# Reworking a Nanobody Interface Against a Putative Nucleic Acid Binding Protein

The target is a putative nucleic acid binding protein from Rhodospirillales.

Target sequence: MRLVIDCNIFISAALTPAGTCRLALAEAVKNHEILLSEEILEEYREVANRKKFVAIRDRIHVLIEEVALRATFASAVSSGEIPGISDEDDAVYVIVAVNEGADAIVTGNTRHFTAPSYGSALVVSAREFLDMVGG

Starting binder, a nanobody numbered sequentially from its first residue: QVQLVESGGGLVQSGDSLRLSCTASGRSISTFMLGWYRQAPGKRRELVADILFDGSTYYADSVKGRFTISRDNTKDTVYLQMNSLKPEDTAVYYCNADNFRKGLEYWGKGTQVTVSS

Co-folded model of the target and the binder:
């Protein structure tokens, strides 16, 4: 699958190393195409550097850099307004997903995305992603 | 705007349990990372436990196995179950709500927990 990954997946994976989000990242890196942009990568790094994450910061960065080494980089330039986005921080994920024809946006916070899909991209949790591909 | 109100603190004996609650008002906290921090006299505020909106949790080593964080998004409430309390757990406990992507962070006023030996 072609995937866009929300930043909260990395935080959850670092907090719970045996958890669903860590398993989803491992599956995505191994068997799928991860779509990224410079704007999304900068957000990953900015969030990882928040003071509250100092205890797990190195772990978050290791996960981010592993994904970035394997990712396909795309443009985050919007060709128009994207209806249904109430949070401008989420807009960059949707723009990349639509521009690149992603199959899914994987997020631990589906309530930020007001639609179940954007173009071809389904908005799914880490568990939903794993169920789709692991059967 | 989010307002956080803690409750459940008090004076207890070593080995006792307490349950702290923190309720948010103003807007839903379902999209926020929630946490408990504590500050003992003369010490820096330290993380006790965090819980993300997907239920992922993190605990400081000093409380792991004794404390449990949980959340109820329908009540906009986060809980800290503190078991096997020790005098070293004596502190003011603060509730925290953080939408770290937006840089929006809110703190409660704190609740005192005192554990006598």
């Amino acid at each position: 699958m072609r995937l866009v990954i929300d930043c909260n997946i990395f935080i959850s994976a670092a907090l719970t190393p045996a958890g669903t989000c860590r398993l989803a990242l491992a599956e995505a890196v191994k068997n799928h195409e991860i779509l990224l942009s410079e704007e999304i990568l900068e957000e990953y790094r900015e969030v990882a550097n928040r003071k509250k994450f100092v205890a797990i910061r190195d772990r978050i960065h290791v996960l981010i850099e592993e994904v970035a080494l394997r990712a396909t980089f795309a443009s985050a330039v919007s060709s128009g307004e994207i209806p249904g986005i109430s949070d401008e921080d989420d807009a960059v994920y949707v723009i990349v997903a639509v521009n690149e024809g992603a199959d899914a946006i994987v997020t631990g916070n589906t309530r930020h995305f007001t639609a179940p899909s954007y173009g071809s991209a389904l908005v799914v949790s880490a568990r939903e992603f794993l169920d789709m591909v692991g059967g | 705007q989010v307002q956080l109100v803690e409750s459940g603190g008090g004076l207890v004996q070593s080995g006792d349990s307490l349950r702290l609650s923190c309720t948010a008002s103003g807007r839903s906290i379902s999209t926020f990372m929630l946490g408990w921090y504590r500050q003992a006299p003369g010490k820096r505020r330290e993380l006790v436990a965090d819980i993300l909106f997907d239920g992922s949790t993190y605990y400081a080593d000093s409380v792991k196995g004794r404390f449990t964080i949980s959340r109820d998004n329908t009540k906009d409430t986060v809980y800290l179950q503190m078991n096997s309390l020790k005098p070293e757990d004596t502190a003011v406990y603060y509730c925290n709500a953080d939408n770290f992507r937006k840089g929006l962070e809110y703190w409660g006023k704190g609740t005192q927990v005192t554990v006598s030996s």

Every structure and every effect on binding described here was computed, by a structure prediction model that also scored the interface; nothing was measured.

## Step 1: Y58V and D98Q

It would seem from the modelling that Y58V together with D98Q left affinity for the target lower, so the starting design remained the incumbent. In the binder's CDR2, Tyr58 had packed on the target's Leu15 and Ile56. In CDR3, Asp98 had formed a salt bridge with the target's Lys52. Neither replacement was placed with confidence. Glutamine carries no charge, so the loss of the pairing with Lys52 may have contributed, though the two mutations were not separated.

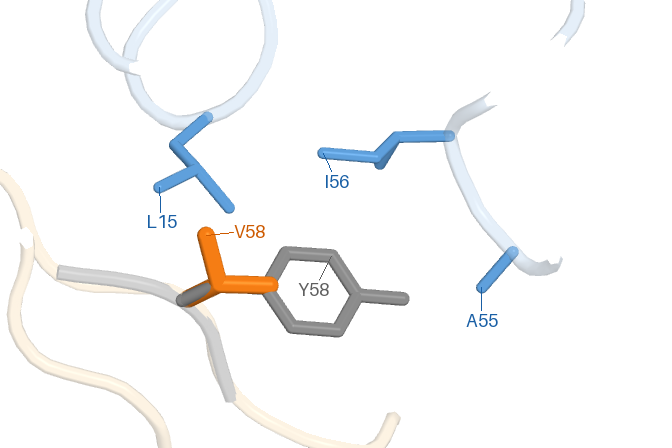
Close-up of Y58V near the target's Leu15, Ala55 and Ile56, with the old side chain in gray, the new one in orange and the target's residues in blue. Throughout, dashed lines are the polar contacts of just the one model drawn; the text follows the consensus of the predictions, so the two can differ.

## Step 2: R101Y

R101Y in the binder, when compared with the incumbent, produced looser predicted binding, and the incumbent stayed. Arg101, in CDR3, had formed salt bridges with the target's Asp6, Glu43 and Asp90, and its side chain had hydrogen-bonded to the backbone of Asp89. The model gave no reliable position for Tyr101. Tyrosine is uncharged, which probably suits this acidic part of the target poorly.

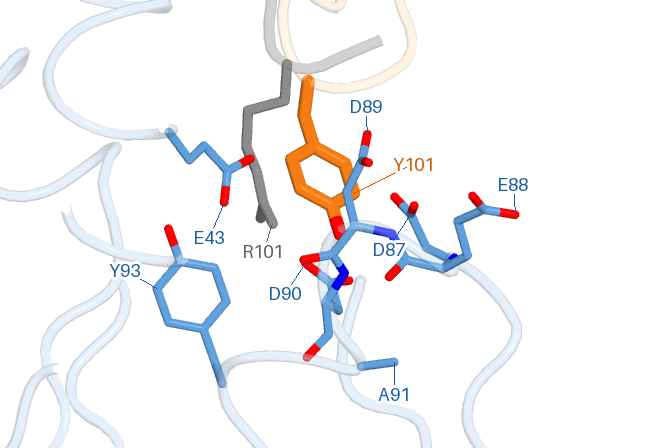
Close-up of R101Y near the target's Glu43, Asp87, Asp89, Asp90 and Tyr93.

## Step 3: S30R and D98R

Binding was evaluated computationally for S30R combined with D98R, which hurt predicted binding; the incumbent was kept. Ser30, in CDR1, had made no steady contact with the target, whereas Asp98 had paired with the target's Lys52. Neither new arginine settled into a trustworthy pose. Arginine at position 98 would set positive charge against positive Lys52, a likely source of repulsion, but S30R may also have played a part.

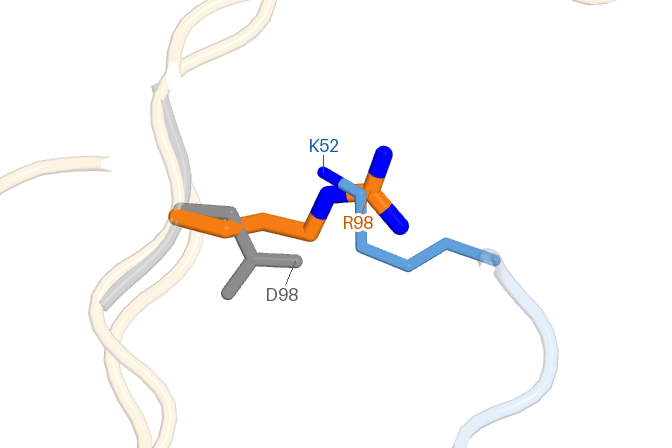
Close-up of D98R near the target's Lys52.

## Step 4: M33L and R101S

Relative to the incumbent, M33L with R101S probably bound worse, according to the model, and was not carried forward. Met33, in CDR1, had packed on the target's Lys52 and Phe53, while Arg101 had held its cluster of acidic residues. The contacts of both replacements were left unresolved. Serine is short and neutral, so it could not have replaced arginine's salt bridges; what M33L contributed cannot be told from this pair.

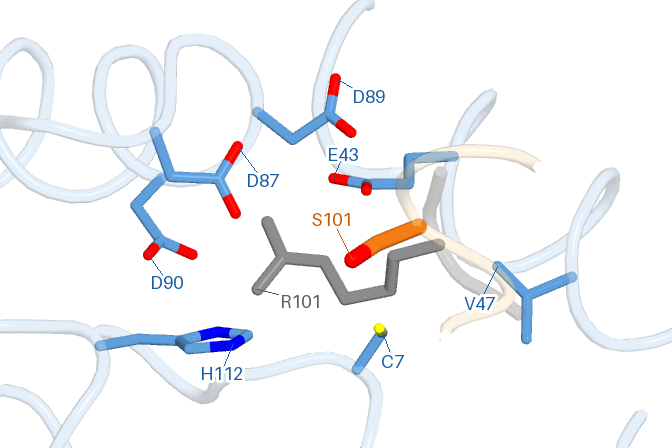
Close-up of R101S near the target's Glu43, Asp87, Asp89, Asp90 and His112.

## Step 5: M33I

With M33I in place, predicted binding fell, and the incumbent stood. The methionine's packing on the target's Lys52 and Phe53 was not replaced by any contact the model could place securely. Isoleucine is nonpolar too, so polarity does not explain the result. The difference in side-chain shape may matter, but the contacts do not settle it.

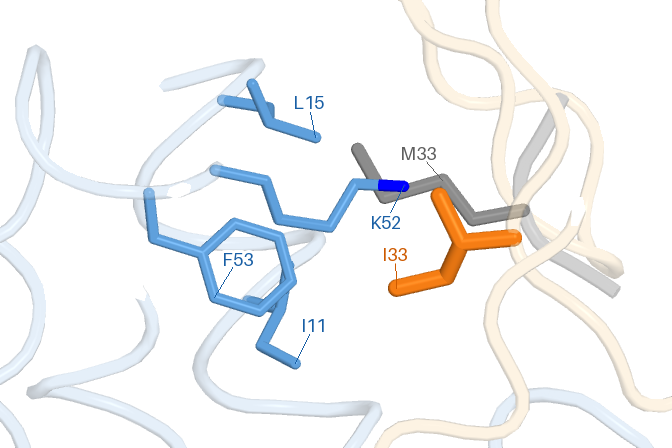
Close-up of M33I near the target's Ile11, Leu15, Lys52 and Phe53.

## Step 6: R101S

It would seem from the computed ranking that R101S left affinity for the target lower, and the incumbent was retained. This time the mutation stood alone, so the drop belonged to position 101. Arg101's salt bridges with the target's Asp6, Glu43 and Asp90 had no confident successor. As with tyrosine, the likely problem was the missing positive charge.

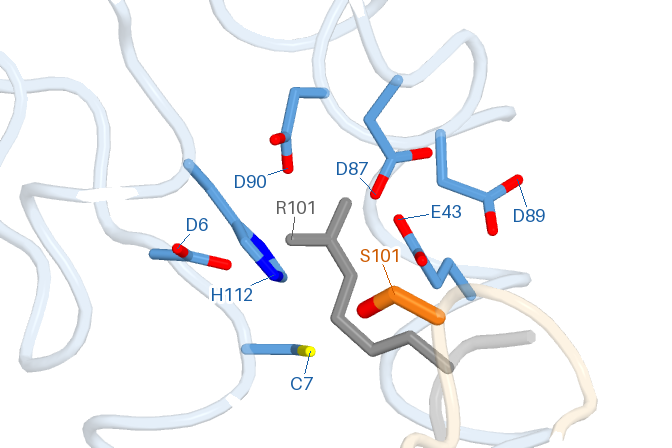
Close-up of R101S near the target's Asp6, Glu43, Asp87, Asp89 and Asp90.

## Step 7: L52T and S56R

L52T plus S56R in the binder, when compared with the incumbent, produced looser predicted binding, leaving the incumbent unchanged. Both positions lie in CDR2. Leu52 had packed on the target's Ile11, Ser12 and Leu15, and Ser56 on Ser12. Neither new side chain had a dependable pose. Threonine is smaller and more polar than leucine, which may suit Ile11 and Leu15 less well, but the effect of S56R was not isolated.

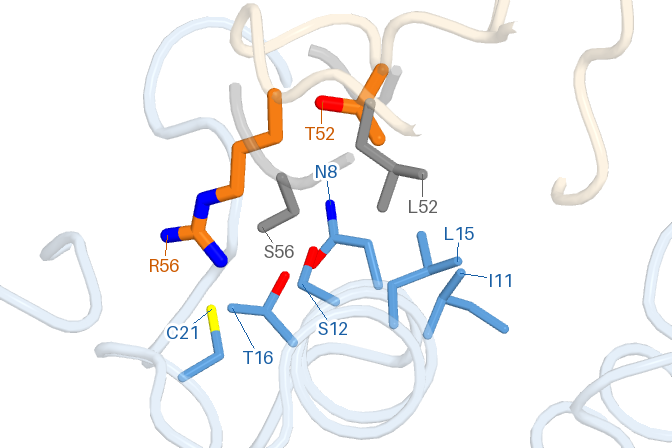
Close-up of L52T and S56R near the target's Asn8, Ile11, Ser12, Leu15 and Thr16.

## Step 8: D54L and S56L

Binding was evaluated by the same modelling for D54L with S56L, which hurt predicted binding, so neither mutation was kept. In CDR2, Asp54 had hydrogen-bonded to the target's Ser12, and Ser56 had packed on that same residue. The two leucines could not be positioned reliably. A leucine side chain cannot form a hydrogen bond, so the lost link to Ser12 is a plausible cause, with the share of each mutation unknown.

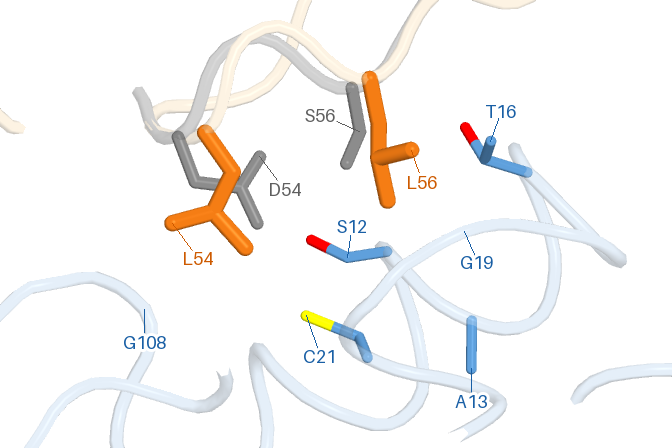
Close-up of D54L and S56L near the target's Ser12, Ala13, Thr16 and Gly108.

## Step 9: F53Y

Relative to the incumbent, F53Y probably bound far better, by the model's estimate, and it became the new incumbent. Phe53, in CDR2, had packed on the target's Asn8, Gly108 and Asn109, and Tyr53 packed on the same three. The changes lay elsewhere: the backbone of the binder's Thr31 gained a hydrogen bond to His112, and the binder's Tyr37 and Glu105 now packed on Lys52, while Leu52 lost its packing on Leu15. The contacts at position 53 itself do not explain so large a gain.

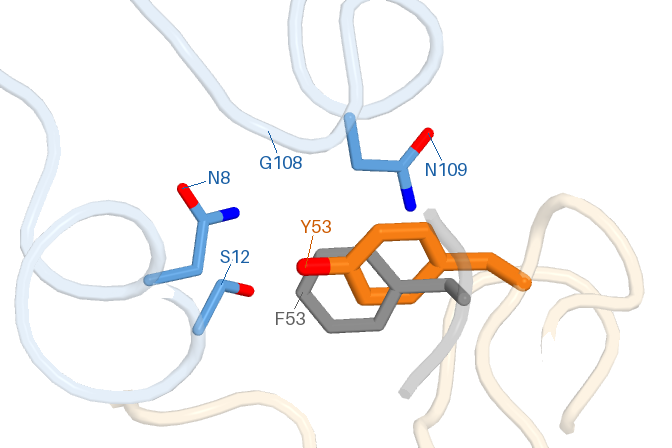
Close-up of F53Y near the target's Asn8, Ser12, Gly108 and Asn109.

## Step 10: Y53F and N99Y

With Y53F and N99Y in place, predicted binding rose, and the pair was carried forward. Position 53 thus returned to phenylalanine and still packed on the target's Asn8, Gly108 and Asn109. In CDR3, Asn99 had made only marginal contact with the target's His112; Tyr99 packed on both His112 and Asp90 and hydrogen-bonded to Asp90. The binder's Arg27 also gained salt bridges with Asp87 and Asp89. Tyrosine's larger, aromatic side chain may account for the added contact, though the pair was never split.

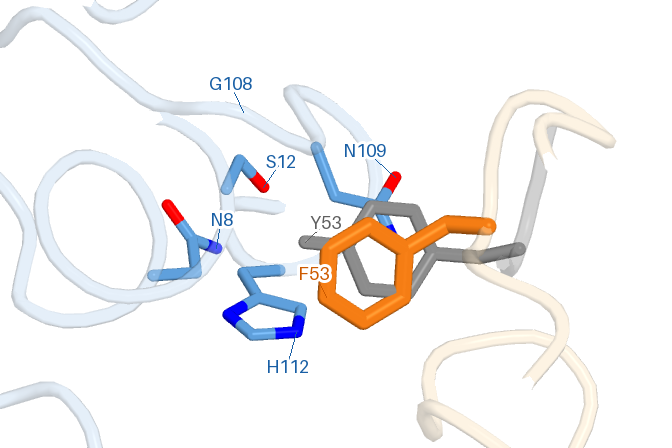
Close-up of Y53F near the target's Asn8, Ser12, Gly108, Asn109 and His112.

## Step 11: T31G and D50M

It would seem from the prediction that T31G with D50M left affinity for the target about where it was, and the incumbent was not replaced. In CDR1, Thr31 had packed on the target's Arg111 and His112, with backbone hydrogen bonds to Asn109 and His112; Gly31 kept only the backbone bond to Asn109. In CDR2, Asp50 had lacked steady contact, whereas Met50 packed on Leu15. Glycine has no side chain to pack with, so a loss at 31 may have offset a gain at 50.

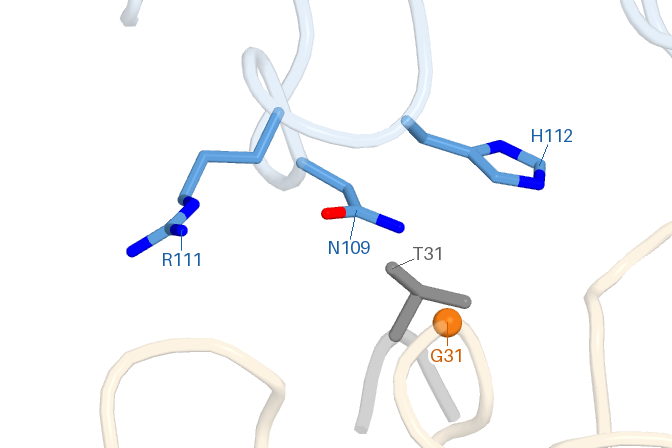
Close-up of T31G near the target's Asn109, Arg111 and His112.

## Step 12: F100R

F100R in the binder, when compared with the incumbent, produced far looser predicted binding, and the incumbent held. Phe100, in CDR3, had packed on the target's Cys7, Asn8, Ile11, Val47 and Phe53. Arg100 received no confident placement. This patch is largely nonpolar, so a charged side chain was probably a poor match for it.

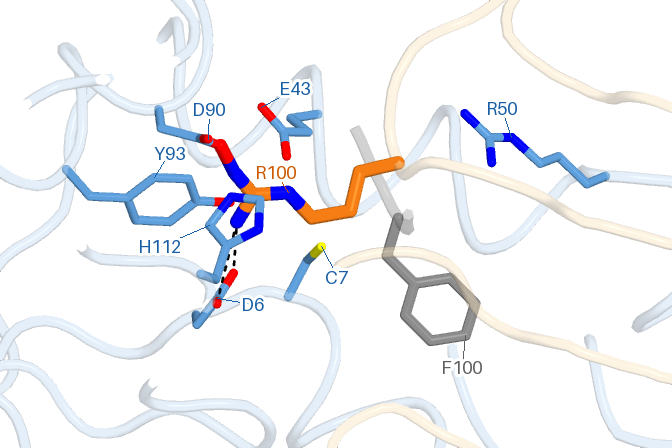
Close-up of F100R near the target's Asp6, Cys7, Glu43, Arg50 and Asp90.

## Step 13: D98N and F100L

Binding was evaluated in the model for D98N and F100L together, which hurt predicted binding badly; the incumbent remained. Asp98 had by now formed salt bridges with both Arg50 and Lys52 of the target, and Phe100 had packed on its nonpolar patch. Neither substitute had a clear pose. Asparagine is neutral and could not keep the salt bridges, but the part played by F100L cannot be separated.

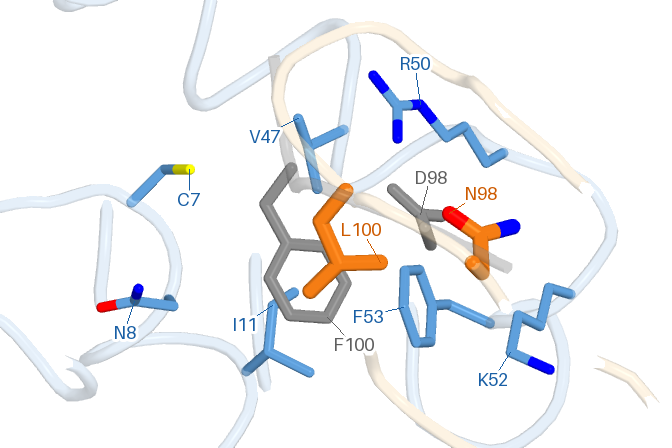
Close-up of D98N and F100L near the target's Cys7, Ile11, Val47, Arg50 and Lys52.

## Step 14: D50M and Y58K

Relative to the incumbent, D50M with Y58K probably bound better, as modelled, and the pair formed the new incumbent. Met50 packed on the target's Leu15, where Asp50 had made no steady contact. Tyr58 had packed on Leu15 as well; Lys58 kept that packing, and its side chain added a hydrogen bond to Leu15's backbone. Methionine's nonpolar side chain suits a leucine neighbor, a likely contributor, but the two mutations were not tested apart.

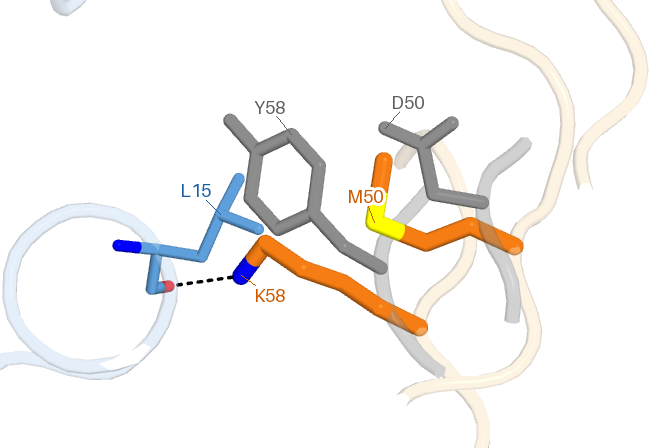
Close-up of D50M and Y58K near the target's Leu15.

## Step 15: R101S

With R101S in place, predicted binding fell sharply, and the incumbent was kept. In this improved background Arg101 still formed salt bridges with the target's Asp6, Glu43 and Asp90, and it also packed on Glu43, Asp89 and Tyr93. Ser101 had no secure pose. The loss of positive charge again offers the simplest explanation.

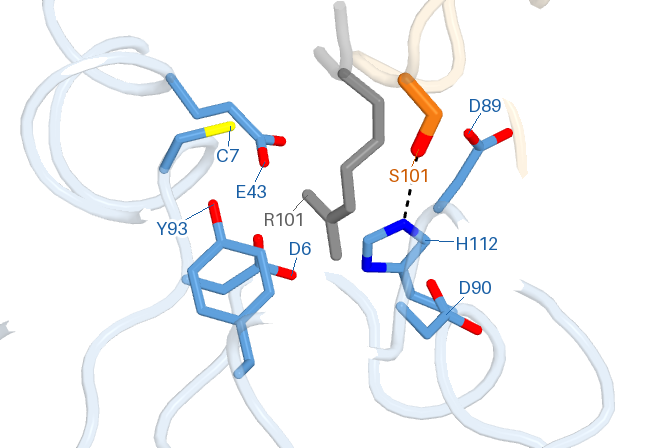
Close-up of R101S near the target's Asp6, Glu43, Asp89, Asp90 and Tyr93.

## Step 16: Y99V and F100K

It would seem from the computed interface that Y99V with F100K left affinity for the target much lower, so the incumbent stayed. Tyr99 had hydrogen-bonded to the target's Asp90 and packed on it and His112; Phe100 had packed on Asn8, Ile11, Val47 and Phe53. Neither replacement was modelled with confidence. Valine's side chain cannot hydrogen-bond to Asp90, which may be part of the cause, alongside any effect of F100K.

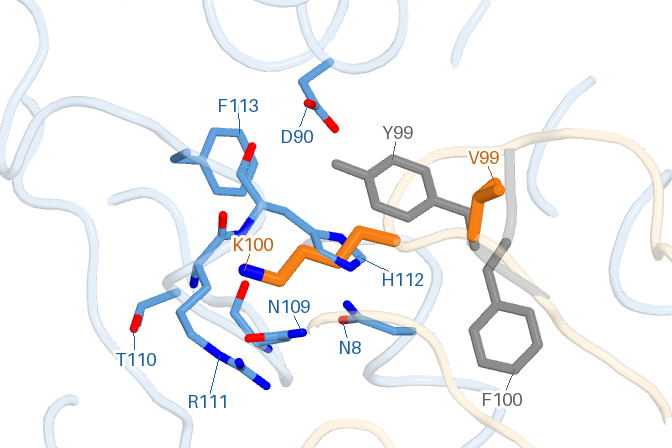
Close-up of Y99V and F100K near the target's Asn8, Asp90, Asn109, Arg111 and His112.

## Step 17: F100I and E105Q

F100I plus E105Q in the binder, when compared with the incumbent, produced far looser predicted binding, and neither was adopted. Ile100 still packed on the target's Ile11, Val47 and Phe53 but lost Asn8. In CDR3, Glu105 had formed salt bridges with Arg50 and Lys52; Gln105 kept only a hydrogen bond to Lys52. The binder's Arg27 also lost its salt bridges with Asp87 and Asp89. Glutamine's lack of charge probably weakened the contact with the basic pair, but F100I was changed too.

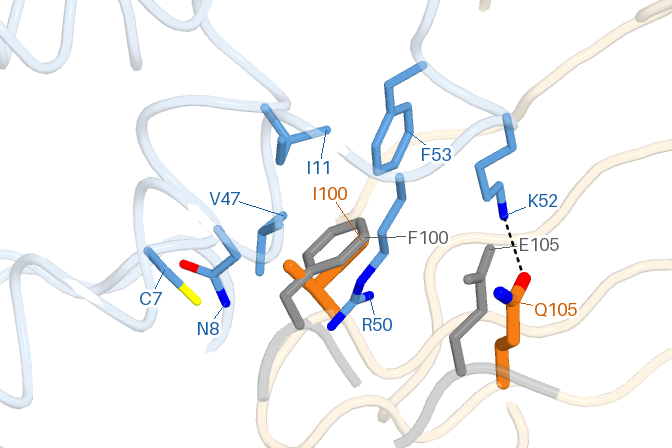
Close-up of F100I and E105Q near the target's Asn8, Ile11, Val47, Arg50 and Lys52.

## Step 18: T31Y and F100Y

Binding was evaluated, again by prediction, for T31Y with F100Y, which hurt predicted binding severely; the incumbent was unchanged. Tyr31 packed on the target's Asn109, Arg111 and His112 but lost the backbone hydrogen bond to His112. Tyr100 gained hydrogen bonds to Asp6 and Asn8, yet no longer packed on Phe53. Arg27's salt bridges with Asp87 and Asp89 disappeared as well. With contacts both gained and lost, the size of the drop is not clearly explained.

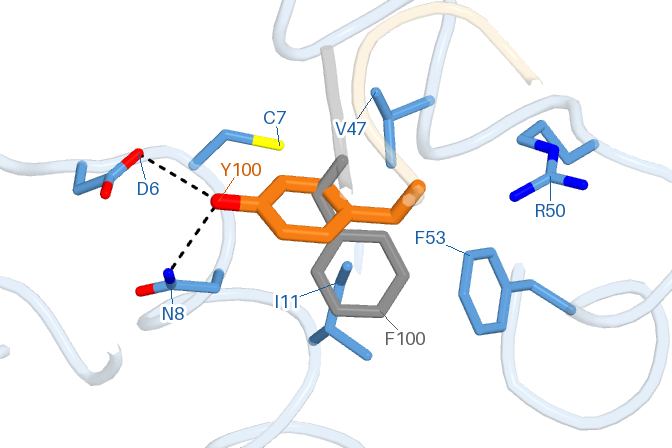
Close-up of F100Y near the target's Asp6, Asn8, Ile11, Val47 and Phe53.

## The Best Design

The incumbent set by D50M and Y58K was the overall best, and it was predicted to bind far better than the starting design. It differed from that design by three mutations: D50M, Y58K and N99Y.

Final binder sequence: QVQLVESGGGLVQSGDSLRLSCTASGRSISTFMLGWYRQAPGKRRELVAMILFDGSTKYADSVKGRFTISRDNTKDTVYLQMNSLKPEDTAVYYCNADYFRKGLEYWGKGTQVTVSS

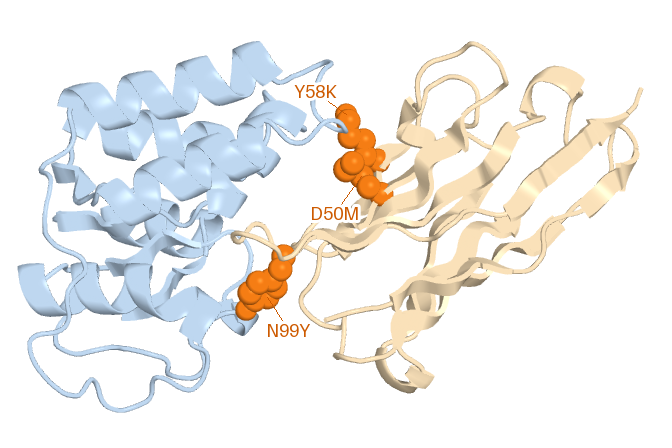
The whole final complex, with the target in pale blue, the binder in pale orange and the side chains that differ from the start as orange spheres.

## What This Target Favors in a Binder

The predictions favor a positive charge at binder position 101, facing the target's Asp6, Glu43 and Asp90. This is the firmest lesson: serine alone failed in two backgrounds, and tyrosine alone failed as well.

They also favor phenylalanine at 100, against Ile11, Val47 and Phe53. Arginine alone was far worse there. Leucine, lysine, isoleucine and tyrosine also accompanied large drops, but always beside a second mutation.

Negative charge appears to suit positions 98 and 105, near the target's Arg50 and Lys52. Every neutral or positive replacement tried there ranked lower, though never on its own. At 33, methionine was preferred to isoleucine, while leucine was tried only alongside R101S.

Around the target's Leu15, methionine at 50 and lysine at 58 look favorable as a pair. Tyrosine at 99 looks useful beside Asp90 and His112, though it arrived with Y53F. Position 53 accepted either aromatic residue, and which is better in the final background remains open.

The predictions advise against removing the charge at 101 or placing a charge at 100. More tentatively, they also advise against losing the acidic residues at 98 and 105, or disturbing Leu52, Asp54 and Ser56 near the target's Ser12.